User: The target is regulatory protein Spx from Rhodobacterales: MKLYGLKTCDTCRKALTNLKNLGFDVEFVDIRADPLPQADLERFAEAFGDDLLNRRSTTWRGLSEDQRQMPPVQLVATYPAVMKRPVIERGDQLYLGWSSQVQARIT

The starting nanobody is: QLQLVESGGGLVQAGGSMRLSCAASGSSGIYSWGWHRQAPGKQRELVAAILGSHAAYDDSVKGRFTISRDNTKNTVYLQMNSLKVEDTAVYYCARVDFSSSSYTLYWGQGTQVTVSS

Backbone model:
Amino acid sequence: MKLYGLKTCDTCRKALTNLKNLGFDVEFVDIRADPLPQADLERFAEAFGDDLLNRRSTTWRGLSEDQRQMPPVQLVATYPAVMKRPVIERGDQLYLGWSSQVQARIT
Amino acid sequence: QLQLVESGGGLVQAGGSMRLSCAASGSSGIYSWGWHRQAPGKQRELVAAILGSHAAYDDSVKGRFTISRDNTKNTVYLQMNSLKVEDTAVYYCARVDFSSSSYTLYWGQGTQVTVSS
Repeated sequence: MKLYGLKTCDTCRKALTNLKNLGFDVEFVDIRADPLPQADLERFAEAFGDDLLNRRSTTWRGLSEDQRQMPPVQLVATYPAVMKRPVIERGDQLYLGWSSQVQARIT
Repeated sequence: QLQLVESGGGLVQAGGSMRLSCAASGSSGIYSWGWHRQAPGKQRELVAAILGSHAAYDDSVKGRFTISRDNTKNTVYLQMNSLKVEDTAVYYCARVDFSSSSYTLYWGQGTQVTVSS
């Protein structure tokens, strides 16, 4: 199981702790460390479409209109802070966020 | 294969300034630049990125660091002002090429920046 997020993200830390307490072997992937592989970003963009992007983020609000129209893969590869987090990967399944619905589906 | 070469690192006193440069050995269609740093015992982290004319910064460097690019020289810069001891790290430039057939990540070899108190 992989959890993609930021060390400073409270929701990411909460999700990681809860999953580990449930006995999952969870790898934390820090999305600000290295740019994510193209295959991962393509899977995320296909799974979530425009929902992948955090349009409330300071980074998103700083983008020009031309940049906001760019493919999600290019935006997230350059500006990982525009990606909603966490993204949780369990085998072939992808989940976005840590809502009660997401928690019920994973557990 | 595209090569990235960083320069401009070294020793500087706290409150000082330094400019890093990174030159690429080629060009492609759409691409972005990033500056990452890795402090001793820490994981590497993105501090600044630029795509087109738009830059974004980690909160820890906002207002102090400026990323810029010169497309005619295939070069990205990082101007670092008001340096703190906490900015001590190896700085790596990164480039992501978004050509129509590929997504390719390139890393430089890194340059040491040491900020003394």

Where do they meet?

Reply: The binder's CDR2 lies against target T78 and Y79, its CDR3 reaches helical target residues including Q38, V73 and A77, and its framework meets the target loop from R32 to P35. Numbering is sequential along each chain. Structures and binding effects alike are computed, not measured, and may be mistaken.

User: In CDR3, Y103 packs against target Q38, L41, V73 and A77 and hydrogen-bonds to L36 and Q38. What does Y103A do?

Reply: It is predicted to be strongly deleterious relative to the start, our baseline. No reliable binding pose emerges, probably because a methyl group cannot cover the largely nonpolar patch under the ring.

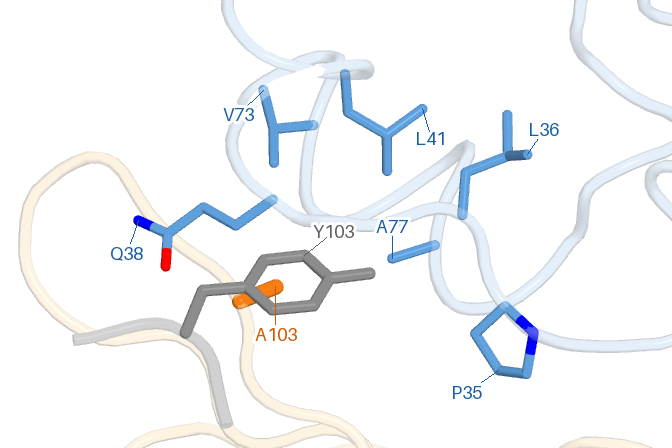
Y103A is overlaid on the baseline pose near target Q38, L41, V73 and A77, with the old side chain gray, the new orange and target residues blue. Each close-up shows one of several predicted models, with close polar atoms joined by dashes; only those that persist from model to model count as bonds in the text.

User: CDR2's L51 rests on target M70, T78 and Y79, with backbone hydrogen bonds to Q67 and Y79. How does L51Y fare?

Reply: It scores far below the baseline. Its placement is uncertain, but a rigid ring may be too large for the space leucine fills.

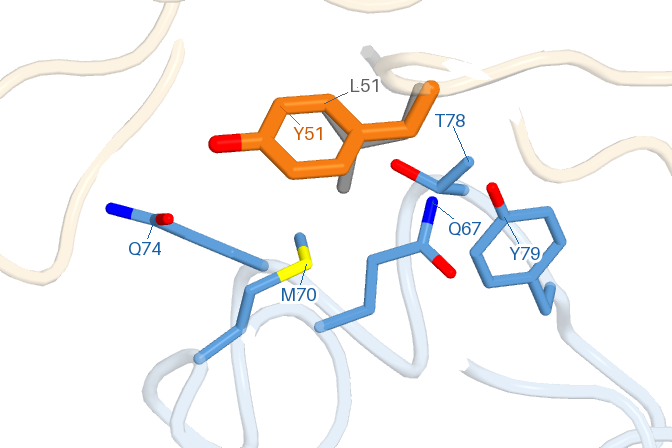
L51Y is shown with target Q67, M70, T78 and Y79.

User: What about S53F/S102T/Y103R? Besides the tyrosine, it replaces serines that graze target Q67 and Q38, respectively.

Reply: This variant is a much poorer predicted binder, with no dependable pose. Arginine's charge may suit the nonpolar patch badly, though the three effects cannot be separated.

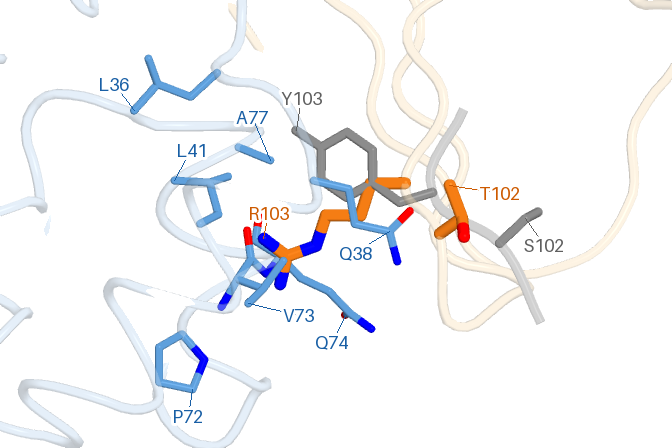
Y103R and S102T are overlaid on the baseline pose near target Q38, L41 and V73.

User: S53Y/D58N changes that CDR2 serine and the aspartate that salt-bridges target R32. What happens?

Reply: The pair is predicted to diminish binding sharply, and the complex is unresolved. Neutral asparagine cannot preserve the charge pairing, a plausible cause, although the added tyrosine could also matter.

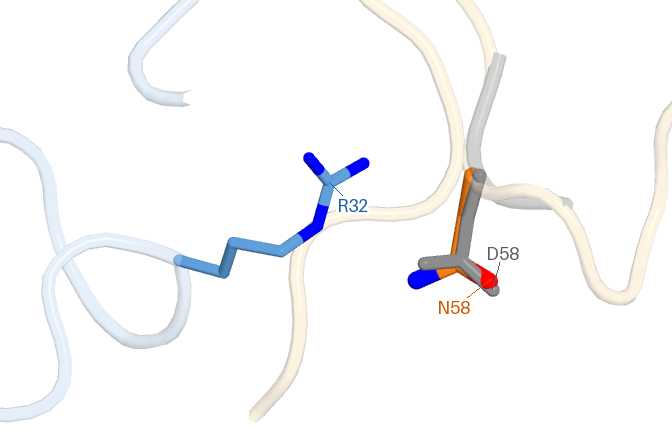
D58N is overlaid on the baseline pose beside target R32.

User: And I30L/F98I? CDR1's I30 brushes target M70 and Q74, while CDR3's F98 leans on target Q74 and A77.

Reply: The predicted effect is strongly negative. With no trustworthy pose, one guess is that branched isoleucine cannot reproduce the ring's flat contact, but I30L may contribute.

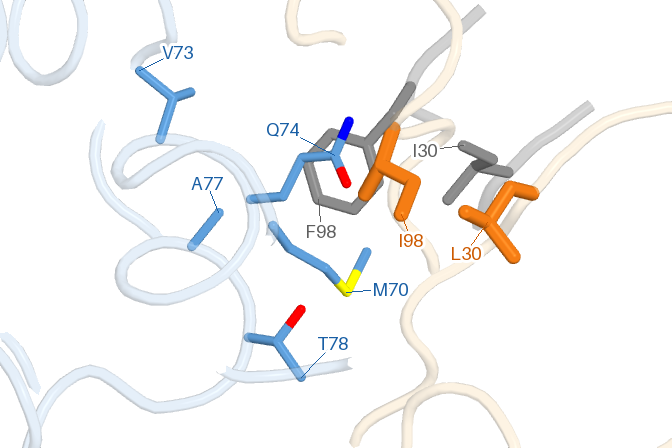
F98I and I30L are overlaid on the baseline pose near target M70, Q74 and A77.

User: CDR1's S32 hydrogen-bonds to target T78. What if it changes alongside two packing residues, in S32A/L51E/Y103D?

Reply: That variant scores far below the baseline and finds no convincing pose. It removes a hydroxyl and puts carboxylates at two largely nonpolar contacts, where shedding water is probably costly.

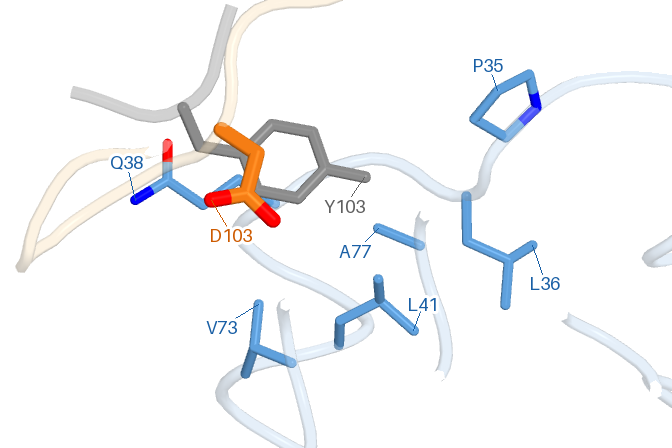
Y103D is overlaid on the baseline pose near target L41, V73 and A77.

User: CDR2's H54 hydrogen-bonds to target G62's backbone and nestles against L63, Q67 and Y79; binder A55 has no lasting contact. How does H54L/A55P/Y103V do?

Reply: It is predicted to be highly deleterious, and its docking is unclear. Losing both rings may cost packing and hydrogen bonds, while proline could distort CDR2.

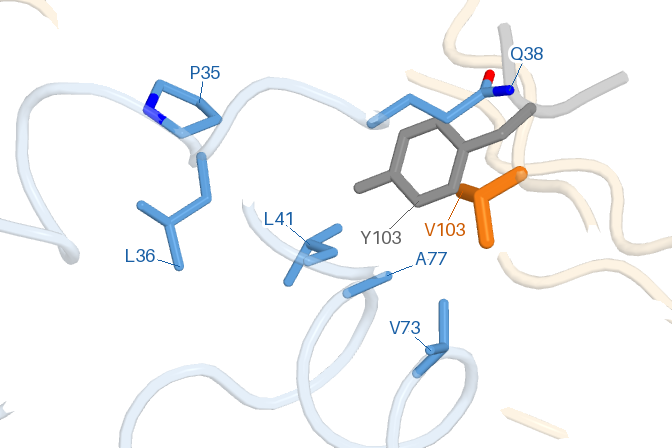
Y103V is shown with target Q38, L41, V73 and A77.

User: L51Q/H54D/L105H alters two contacts with target Y79, plus a CDR3 leucine resting on target P35. What is the result?

Reply: It is a far poorer predicted binder. No pose is reliable, but greater polarity at these packing positions is a possible explanation, with no single replacement isolated.

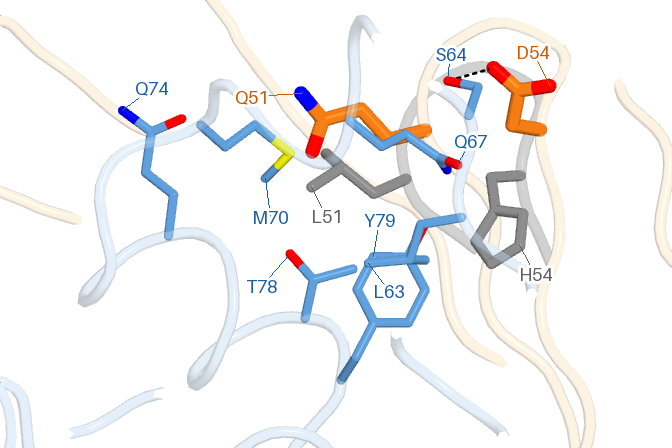
H54D and L51Q are shown with target L63, Q67, M70 and Y79.

User: Neither W33 in CDR1 nor S100 in CDR3 touches the target consistently. What does W33E/S100G do?

Reply: It is predicted to boost binding greatly and becomes the baseline. The backbone of G100 hydrogen-bonds to target Q74, while E33 makes no stable contact. Binder L51, F98 and S101 gain packing against target Q67, M70 and P71, respectively, and binder H36 loses its hydrogen bond to target A33. Glycine may let CDR3 settle closer, though W33E could act indirectly.

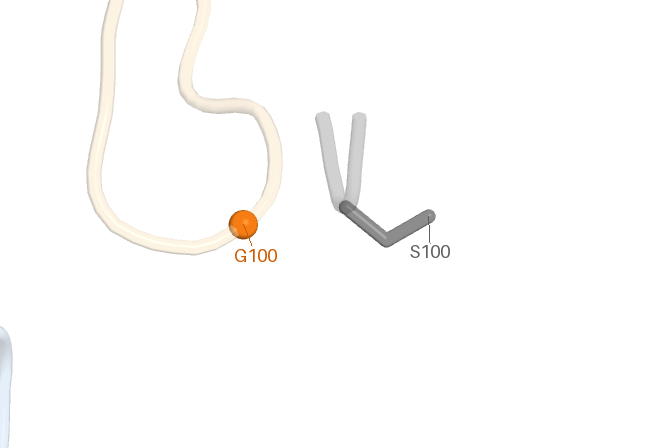
S100G is shown with the old binder overlaid on the new pose and no target residue near enough to draw.

User: Binder H54 now hydrogen-bonds to the backbones of target T59 and G62, and binder Y103 still covers its patch. What about H54V/Y103V?

Reply: Against the new baseline, the predicted effect is strongly negative, with no settled pose. Valine is short and has no hydrogen-bonding side chain, suggesting that hydrophobicity alone is insufficient at one or both sites.

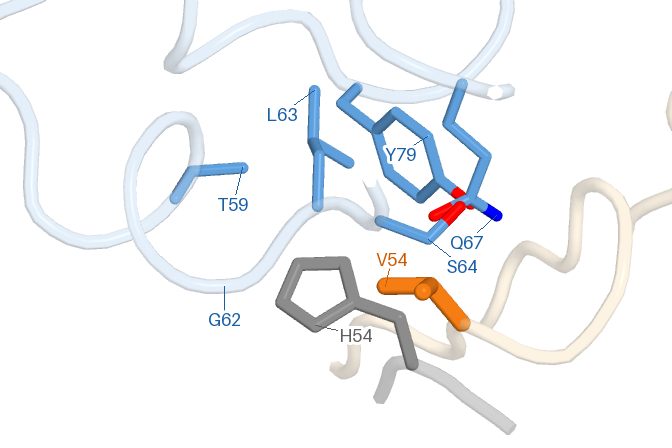
H54V is shown with target T59, G62, L63 and Y79.

User: V96 in CDR3 only skims target A77. How does V96F compare?

Reply: It scores above the baseline and is carried forward. F96 packs against target P35 and A77, although binder S102 loses a hydrogen bond to target Q38. The larger ring likely reaches nonpolar surface that valine leaves uncovered.

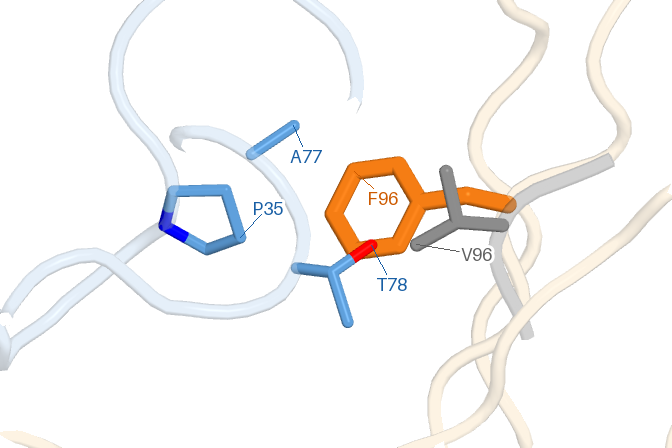
V96F is shown with target P35, A77 and T78.

User: And H54F/Y103D, replacing the histidine bonded to target T59 and G62 and the tyrosine over target L41 and V73?

Reply: This combination is predicted to diminish binding severely, leaving no credible pose. Phenylalanine keeps a ring but lacks histidine's polar nitrogens, and aspartate brings charge to a nonpolar patch; either could be responsible.

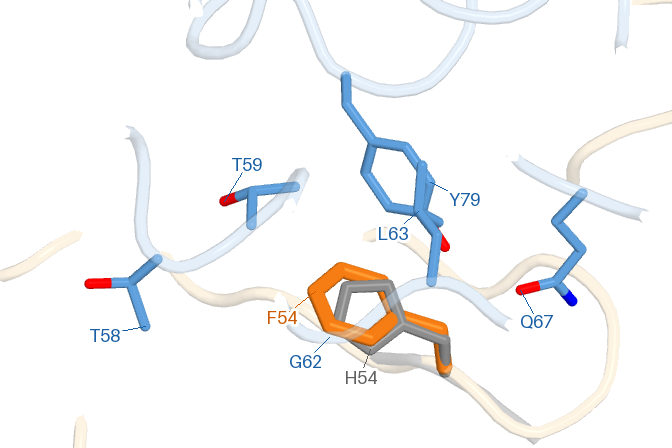
H54F is overlaid on the baseline pose near target T59, G62 and Y79.

User: CDR2's A56 sits against target Y79, while binder S53 and S99 lightly touch target Q67 and Q74, respectively. What does S53R/A56D/S99F give?

Reply: It is predicted to be beneficial, and all three replacements join the baseline. D56 keeps the contact with target Y79 and adds packing and a hydrogen bond to T59. On the binder, R53 has no persistent contact, and F99 only grazes target Q74. Binder R44 gains packing against target D34, and binder S102 regains its bond to target Q38. Aspartate pairing with threonine is a plausible reason, but no variant tests it alone.

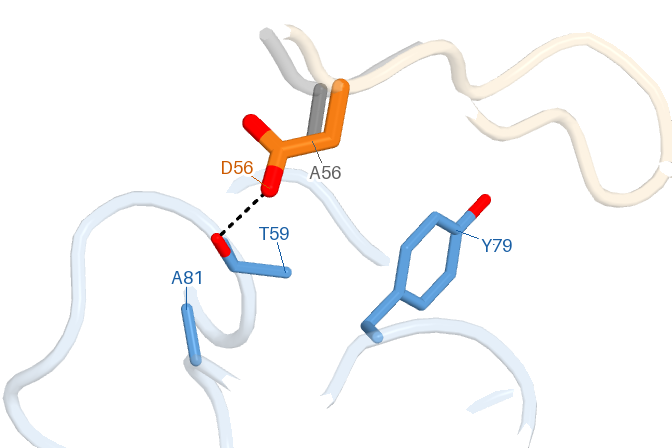
A56D is shown with target T59, Y79 and A81.

User: S32N/I50L/H54Q changes the serine at target T78, a CDR2 isoleucine brushing target T78 and Y79, and the histidine at target T59 and G62. How does it fare?

Reply: It scores far below the baseline. N32 still bonds to target T78, and L50 skims target Y79. Q54 retains the packing but loses the hydrogen bonds to target T59 and G62, while binder H36 stops packing against target P35. Those missing bonds may explain part of the drop.

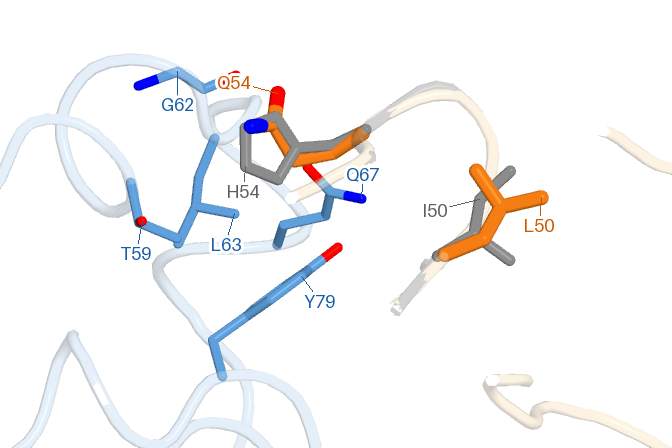
H54Q and I50L are shown with target T59, G62, L63 and Y79.

User: CDR2's A49 tucks against target T78 and Y79. What about A49W?

Reply: It is predicted to be severely deleterious. No clear pose remains, probably because a space suited to a methyl group cannot hold an indole.

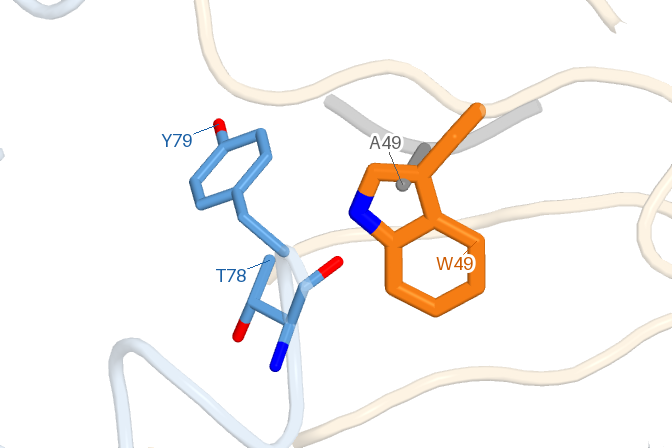
A49W is shown with target T78 and Y79.

User: CDR3's S101 touches target P71, and binder Y103 spans target Q38, L41, V73 and A77. What does S101M/Y103S do?

Reply: It gives a much poorer predicted binder. M101 packs against target V73, and both its backbone and S103 hydrogen-bond to target Q38. Binder F98 trades target M70 for A77, and binder R44 and L51 lose packing against target D34 and Q67, respectively. The new contacts apparently cannot replace the tyrosine's broad coverage.

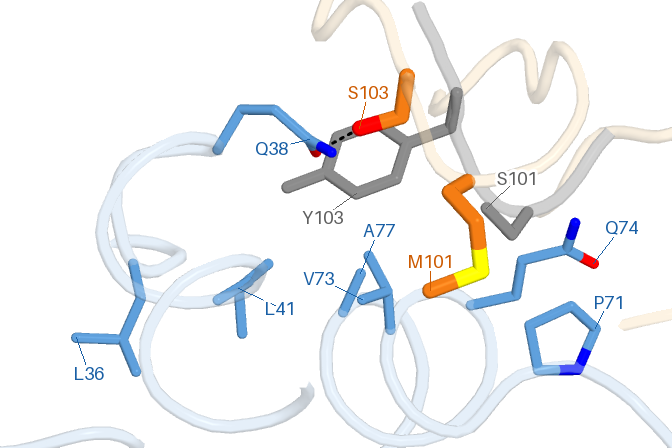
Y103S and S101M are shown with target Q38, L41, P71 and V73.

User: Which design is best overall?

Reply: W33E/S53R/A56D/V96F/S99F/S100G, which scores far above the start: QLQLVESGGGLVQAGGSMRLSCAASGSSGIYSEGWHRQAPGKQRELVAAILGRHADYDDSVKGRFTISRDNTKNTVYLQMNSLKVEDTAVYYCARFDFFGSSYTLYWGQGTQVTVSS

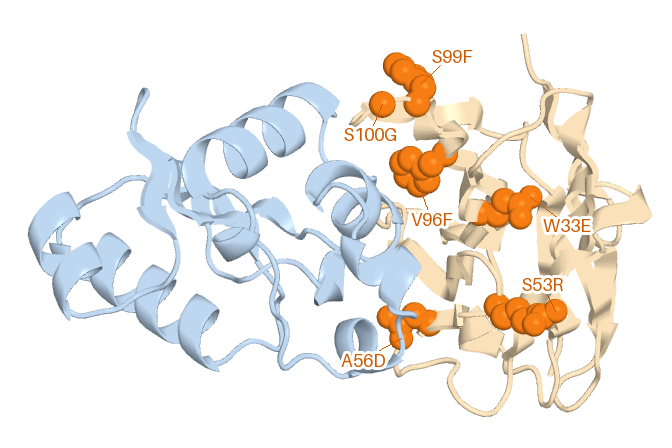
The final complex shows the target in pale blue and the binder in pale orange, with side chains that differ from the start as orange spheres.

User: What does this target want from a binder?

Reply: The predictions favor aromatic rings in CDR3: Y103 over target L41, V73 and A77, F96 against target P35 and A77, and probably F98 by target M70 and Q74. Around target Y79, they favor a binder with small A49, aliphatic L51 and hydrogen-bonding H54, though the histidine is only ever replaced in combination.

Polar contacts complete the modelled interface: binder S32 and D56 bond to target T78 and T59, and binder R44 and D58 pair with target D34 and R32. Flexible G100 is favored together with E33, as is D56 with R53 and F99.

The predictions argue against bulky rings at binder positions 49 and 51 and against shrinking Y103. Less directly, they disfavor charge at positions 51, 54 and 103, and losing the charge at 58.